Q: How does a nanobody grip a site that mixes hydrophobic side chains, which favor burial, with acids and an amide that need hydrogen-bond partners once water is displaced? The target is a PepSY domain-containing protein from Bauldia, possibly just one domain of it.

Target: MLLAAGPSGLATTAHAAGCLSASEARAAVQSGQAVPLSRMLKAIRQTAGGEVLPSPQLCDAGGRLVYYVSVLARNGKVTRLTVDAASGSILGY

Starting nanobody: QLQLVESGGGLVQAGGSMRLSCAASRNIEDRTMGWHRQAPGKQRELVAKIFGSIINYADSVKGRFTISRDNTKNTVYLQMNSLKVEDTAVYYCAAGDGYTSWDYWGQGTQVTVSS

Predicted starting complex, target first:
């Protein structure tokens, strides 16, 4: 159980190539390049059937700006949704 | 309103290097910036794109070209190494109001790669 908590690599990869820092993500929302994730929370909860976890990431995926959002489902499983940041459309999970 | 002026183009031998600059008339820190090129008889294509820490390249230039910017000088750069004759084109600096849009364009600078 404790061995599954790999120490540093997960956090580093989460902030590595193709993703914005927190300050850059705020700037992207303020400039209108990304829709605030707060506007999409109801749709995300309905689609994934769970609670939106903190620390979403705003990243480039295939030339699109997307949110990666983690959701804790009612069955205890964590799923990751991909949301198009420009439109707010849920692309997949 | 946002004005973009390219410089640094010219004639270079294949295998050589060249650096293009794009001076912006306003702050570019929170803008999507990019370099496009148009070869004779071809459609204009995206070469490199930068937004914050996110950088994208066309497959044809990956590993040879590097986009960067200096926000204190409102300037975007394109370092071009290992140039090929096929890189011959007019290079344009562009900026977007959105992540996928290109709303402001420079006049372009000619890059000619001779064999």
């Amino acid at each position: 159980m404790l061995l599954a908590a790999g120490p540093s690599g997960l956090a580093t990869t989460a902030h590595a190539a193709g993703c914005l820092s927190a300050s850059e993500a705020r700037a992207a929302v303020q400039s209108g390049q990304a829709v605030p994730l707060s506007r999409m929370l109801k749709a995300i909860r309905q689609t994934a059937g769970g609670e939106v976890l903190p620390s979403p990431q705003l990243c480039d995926a295939g030339g699109r700006l997307v949110y990666y959002v983690s959701v804790l489902a009612r069955n205890g499983k964590v799923t990751r949704l991909t949301v198009d940041a420009a439109s707010g459309s849920i692309l997949g999970y | 309103q946002l004005q973009l002026v390219e410089s640094g183009g010219g004639l270079v031998q294949a295998g050589g290097s060249m650096r293009l600059s794009c001076a912006a008339s306003r702050n570019i820190e929170d803008r999507t910036m990019g370099w496009h090129r148009q070869a004779p008889g071809k459609q204009r294509e995206l070469v490199a794109k930068i937004f914050g820490s996110i950088i994208n390249y066309a497959d044809s230039v990956k590993g040879r070209f590097t986009i960067s910017r200096d926000n204190t000088k409102n300037t975007v750069y394109l370092q071009m190494n290992s140039l090929k004759v096929e890189d011959t084109a007019v290079y344009y600096c562009a900026a977007g109001d959105g992540y996928t849009s290109w709303d402001y364009w420079g006049q372009g600078t000619q890059v000619t790669v001779s064999s």

A: It has to match both shape and polarity. All structures and outcomes here are computed from models of the interface, not measured. Numbering runs sequentially along each chain, not by an antibody scheme. Each variant is built on the reference, the best nanobody so far.

Q: Take R to T at position 31 with F to Y at position 51. Which is predicted to bind more strongly, variant or reference?

A: The reference. Its F51, in CDR2, rests against target L20, A28 and Q33, while R31, in CDR1, grazes target Q33. The variant cannot be placed reliably. An added hydroxyl may suit that largely nonpolar patch poorly, but either substitution could be responsible.

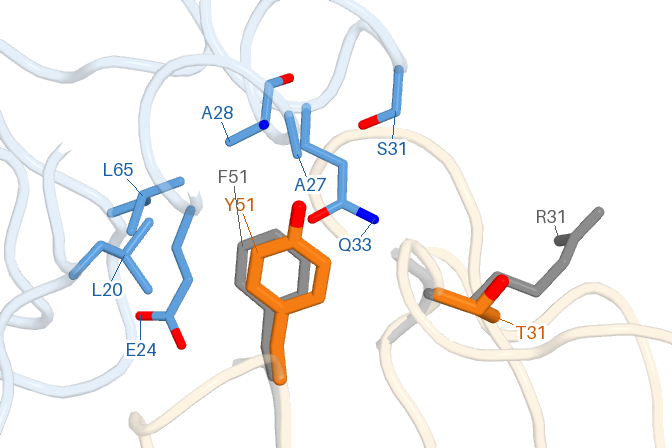
R to T at position 31 and F to Y at position 51, old side chains gray and new orange, with target residues including L20, A28 and Q33 in blue. Each close-up shows one of several predicted models, with close polar atoms joined by dashes; the description keeps to bonds found in a majority of the models.

Q: Does G to L at position 52, with I to L at position 54, reduce predicted affinity?

A: No, predicted affinity rises greatly, and this becomes the reference. L52 packs against target L20 and E24, which glycine hardly reaches, plausibly filling a gap. L54 keeps isoleucine's contacts with target G18, C19, L20 and D60 but drops C59.

Elsewhere, binder T32 and the D97 backbone gain hydrogen bonds to target Q33, and binder K49 bonds to the target's G63 backbone. Binder D30 loses its backbone bond to Q33, and F51 leaves target L20. Neither leucine can take sole credit.

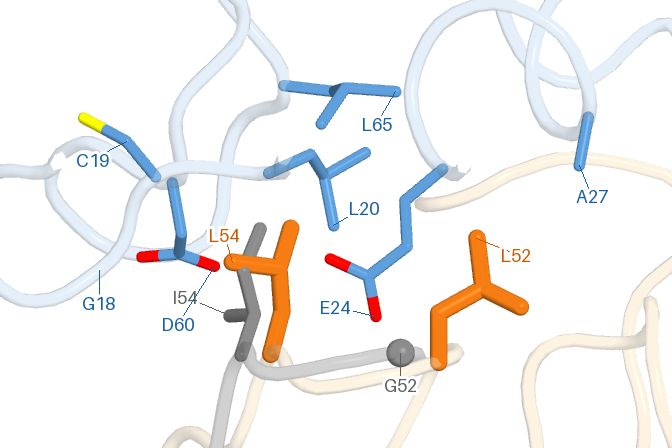
G to L at position 52 and I to L at position 54, with target C19, L20, E24 and D60.

Q: Is a variant with D to I at position 30, F to N at position 51 and L to F at position 54 expected to bind worse?

A: Yes, far worse, with no dependable pose. Binder D30 only brushes the target, but F51 covers target A28 and Q33, and L54 fits against the target loop around C19. Lost hydrophobic surface at 51 or crowding at 54 could explain it.

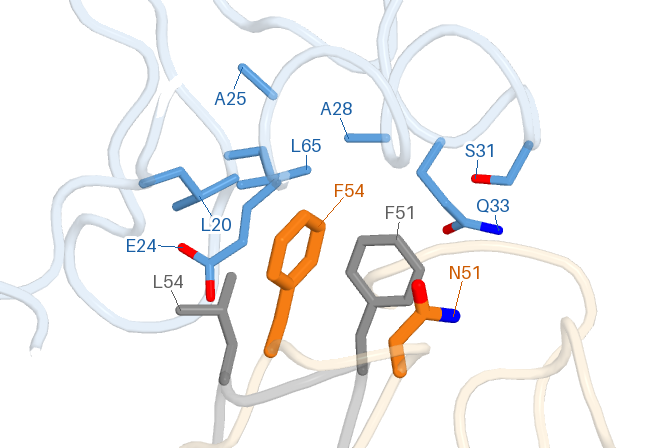
F to N at position 51 and L to F at position 54, with target L20, A28 and Q33.

Q: How does K to T at position 49, with F to Q at position 51, rank against the reference?

A: The reference is predicted to bind far more strongly. The variant's placement is uncertain, but threonine is probably too short for lysine's bond to the target G63 backbone, and glutamine puts a polar group where phenylalanine covers target A28.

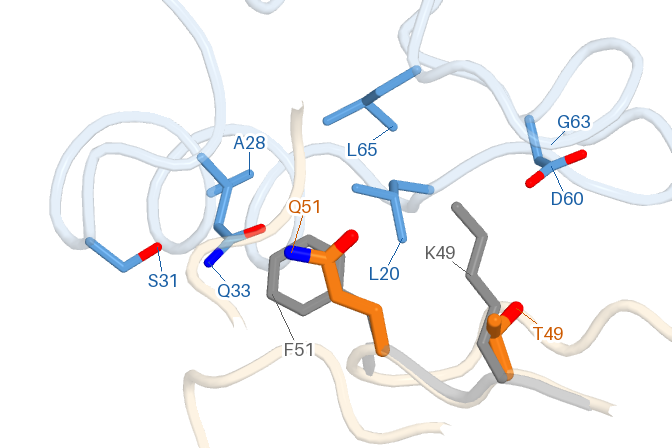
K to T at position 49 and F to Q at position 51, with target A28, Q33 and G63.

Q: Does modelled affinity fall with L to V at position 52, G to H at position 98 and Y to L at position 99?

A: Yes, it falls sharply in the model, and no clear pose emerges. Y99, in CDR3, hydrogen-bonds to target D60 and lies against D60, G63, R64 and L65; leucine lacks its ring and hydroxyl. Valine may also fall short of target L20 and E24, while histidine adds bulk near target Q33.

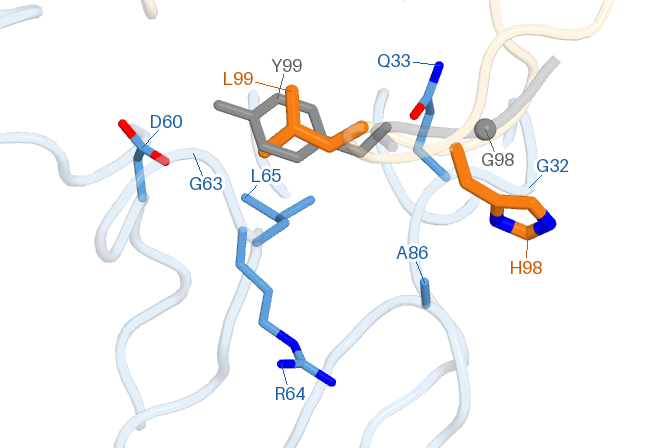
G to H at position 98 and Y to L at position 99, with target Q33, D60 and L65.

Q: Rank E to I at position 29, S to G at position 53 and G to Y at position 98, together, against the reference.

A: The reference has the stronger predicted binding. Binder S53 holds target E24 through both backbone and hydroxyl, and glycine keeps just the backbone bond, a plausible cost. Binder position 29 makes no lasting contact either way, and Y98 merely skims target G32 and Q33. Binder D30 regains its backbone bond to Q33, apparently without making up the difference.

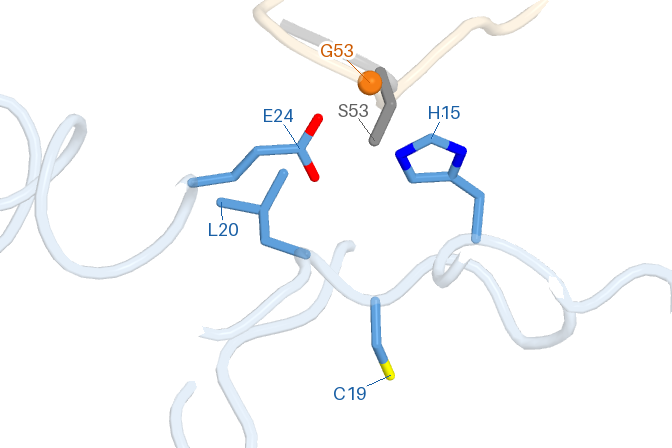
S to G at position 53, with target L20 and E24.

Q: Do F to M at position 51 and L to M at position 52 lower the expected affinity?

A: No, expected affinity increases, and both are carried forward. M51 keeps target Q33 and trades A28 for L65. M52 retains target L20 and E24 and extends to A27 and A28, and binder D30 recovers its backbone bond to Q33. Flexible nonpolar chains may share this surface well, one covering the alanine the other leaves.

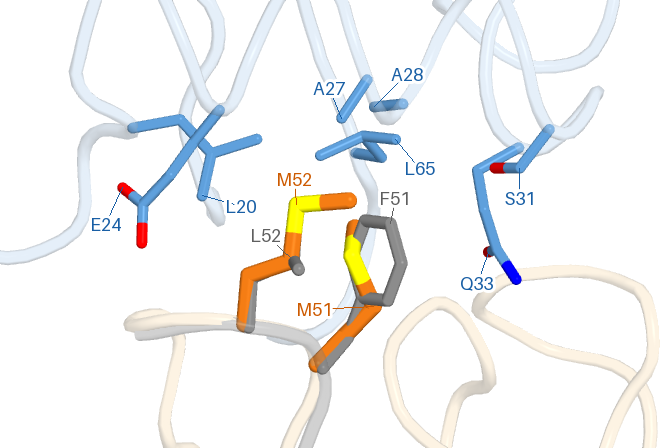
F to M at position 51 and L to M at position 52, with target L20, A27, A28 and L65.

Q: Is S to T at position 53, with L to D at position 54, predicted to bind worse?

A: Yes, much worse, and the model cannot settle on a pose. Aspartate would put negative charge where leucine meets target L20 and the acidic D60, which is probably unfavorable. Threonine keeps a hydroxyl for target E24, but the effect of its extra methyl is not isolated.

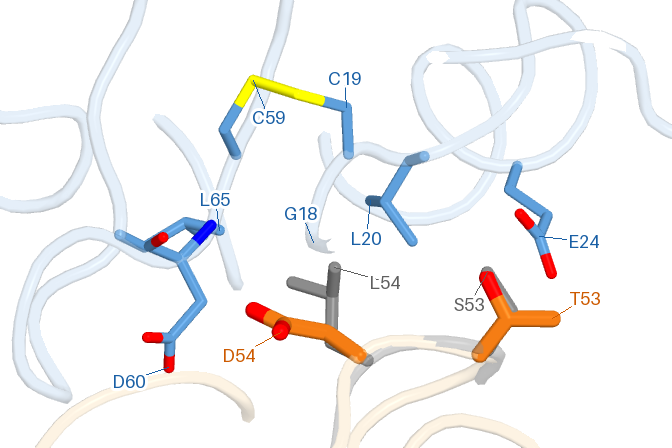
S to T at position 53 and L to D at position 54, with target L20, E24 and D60.

Q: Which do the predictions favor, the reference or L to R at position 54 with Y to N at position 99?

A: The reference, by a wide margin. Arginine might seem a partner for target D60, but no trustworthy pose supports that pairing. It may fit poorly where leucine meets target C19 and L20, and asparagine probably cannot span tyrosine's patch around target D60 and L65.

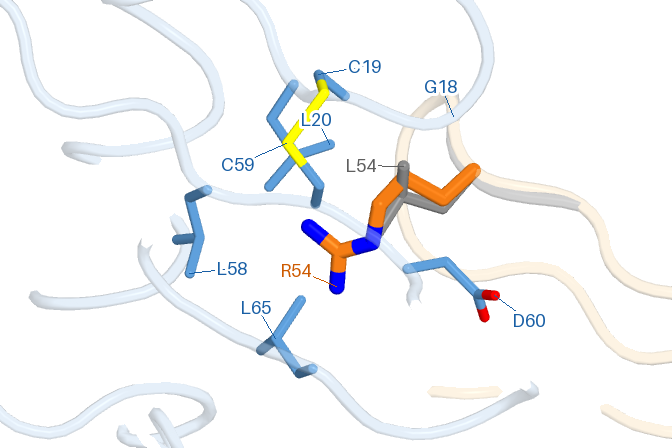
L to R at position 54, with target C19, L20 and D60.

Q: Does S to V at position 53, with Y to D at position 99, reduce computed affinity?

A: Yes, computed affinity drops steeply, leaving the binding geometry unresolved. Valine has no hydroxyl for target E24, and aspartate would face target D60 with a like charge instead of a hydrogen-bond donor. Both acids probably lose a partner.

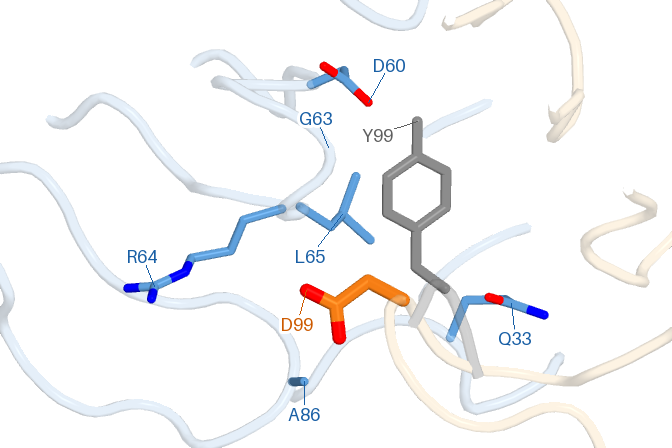
Y to D at position 99, with target D60, R64 and L65.

Q: Should we expect worse binding from N to S at position 56 with G to Y at position 96?

A: Yes, the prediction is far worse, with no reliable placement. Binder N56 hydrogen-bonds to target D60, which the shorter serine may miss. Binder G96 lightly touches target Q33, where there may be no room for a ring.

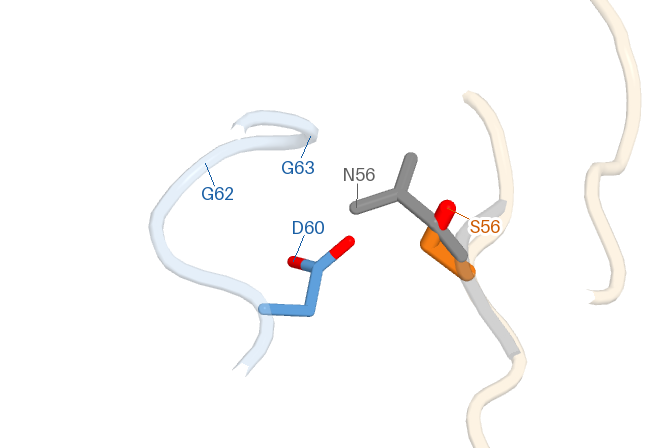
N to S at position 56, with target D60, G62 and G63.

Q: Where does K to L at position 49, with D to S at position 97, rank?

A: Far below the reference in predicted binding, and its pose is uncertain. Leucine cannot donate lysine's hydrogen bond to the target G63 backbone. Binder D97 bonds to target Q33 through its backbone, which serine retains, so the lysine is the likelier loss, though that remains an inference.

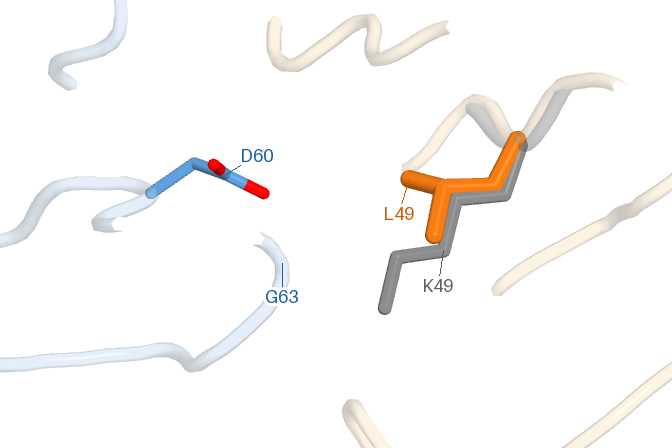
K to L at position 49, with target D60 and G63.

Q: Does predicted affinity suffer with R to L at position 31, M to L at position 52 and D to K at position 97?

A: No, it is predicted to improve, and this variant becomes the reference. Binder L31 grazes target Q33 as arginine does, and K97 keeps the backbone bond to Q33 despite the charge reversal. L52 contacts target L20, E24 and A28, giving up A27. Meanwhile binder M51 gains target A28, and the binder's G96 backbone bonds to Q33. The benefit may lie in how these neighbors settle, but no single substitution can be credited.

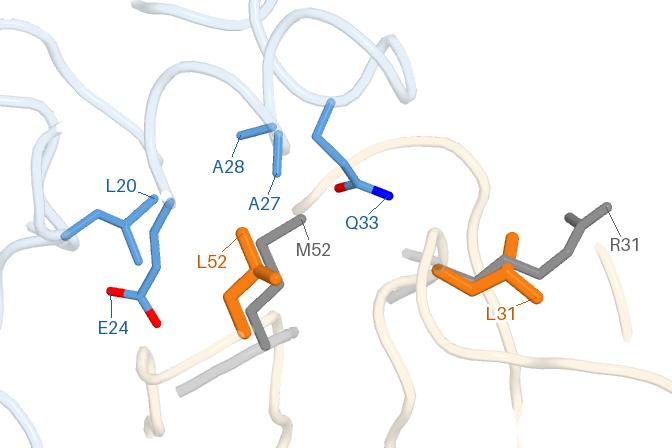
R to L at position 31 and M to L at position 52, with target L20, E24, A28 and Q33.

Q: Is D to N at position 30, with G to L at position 96, modelled as a worse binder?

A: Yes, far worse. The backbone bond from position 30 moves from target Q33 to S31, and L96 loses glycine's bond to Q33. Binder K97 and Y99 also lose their backbone bonds to that glutamine, and M51 its packing there, although T32 gains a backbone bond to it. Bulk at 96 may disrupt the arrangement around Q33.

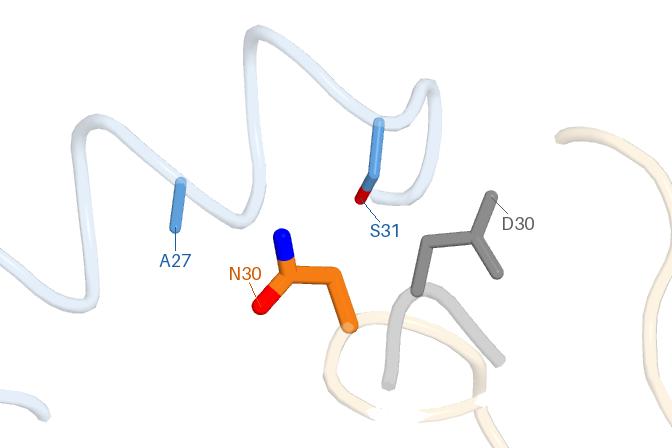
D to N at position 30, with target A27 and S31.

Q: Between the reference and T to S at position 32 with Y to S at position 99, which is computed to bind more strongly?

A: The reference, by far. Binder S32 loses threonine's hydrogen bond to target Q33. S99 keeps only packing against target L65, losing the bonds to D60 and Q33. Binder G96 and K97 also lose their bonds to Q33, and M51 leaves target A28, suggesting that these contacts depend on one another.

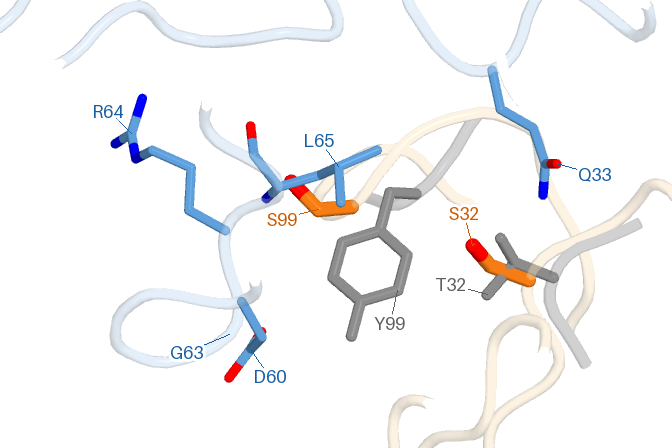
T to S at position 32 and Y to S at position 99, with target Q33, D60 and L65.

Q: Do G to P at position 98 and Y to V at position 99 reduce predicted affinity?

A: Yes, the predicted decrease is large. Proline lies closer against target Q33 than glycine, but valine exchanges all of tyrosine's contacts for target A86. Again binder G96 and K97 lose their bonds to Q33, and M51 loses target A28. The missing ring, proline's constrained backbone or both may reshape CDR3.

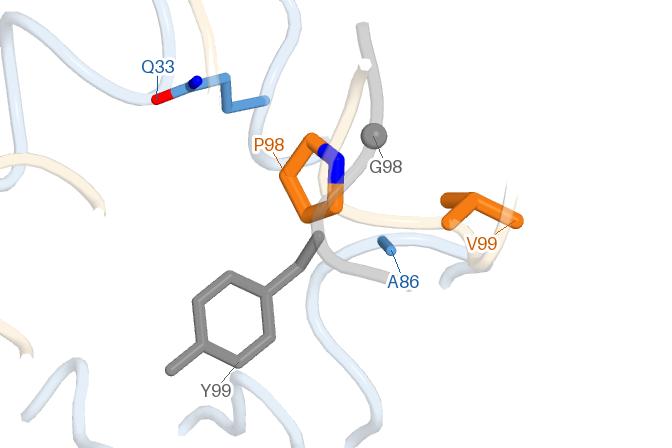
G to P at position 98 and Y to V at position 99, with target Q33 and A86.

Q: Is S to R at position 53, with Y to N at position 99, expected to bind worse?

A: Yes, much worse, with no convincing pose. Arginine could in principle pair with target E24, but may be too long for serine's close fit. Asparagine again removes the ring that lies against target D60, R64 and L65, so the two effects cannot be separated.

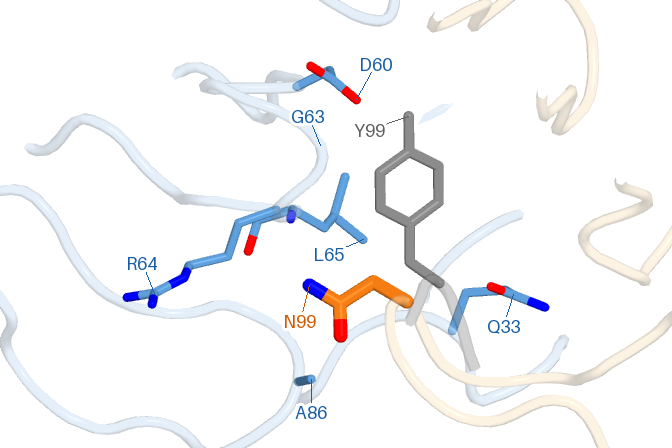
Y to N at position 99, with target D60, R64 and L65.

Q: Which design ranks highest overall?

A: The reference that differs from the start by L31, M51, L52, L54 and K97. It is predicted to bind far better than the starting nanobody, and its interface is modelled with confidence.

Its sequence: QLQLVESGGGLVQAGGSMRLSCAASRNIEDLTMGWHRQAPGKQRELVAKIMLSLINYADSVKGRFTISRDNTKNTVYLQMNSLKVEDTAVYYCAAGKGYTSWDYWGQGTQVTVSS

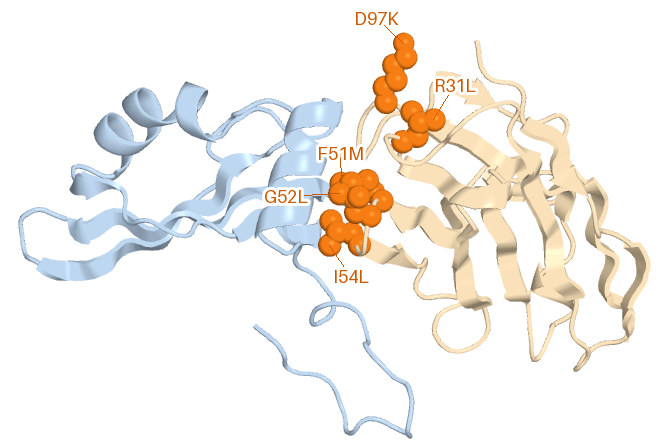
The whole final complex, target pale blue and binder pale orange, with side chains that differ from the start as orange spheres.

Q: What does this target want from a binder?

A: The predictions favor a hydrophobic CDR2 surrounded by well-placed hydrogen bonds. Methionine at 51 and leucines at 52 and 54 cover the surface around target L20, A28 and L65, and methionine also fits at 52. The target's acids take neutral donors: binder S53 for E24, and binder N56 and Y99 for D60, with the tyrosine also supplying broad packing. Binder K49 reaches the target G63 backbone.

Target Q33 is held by binder T32 and the backbones of D30, G96, K97 and Y99. Loop shape therefore seems important there, favoring glycine at 96 and 98 while allowing either charge at 97.

The predictions discourage polar or charged residues at 51 and 54, bulk at 96, and replacing K49, S53 or Y99. Because the substitutions come in groups, each of these preferences is an inference from combined changes.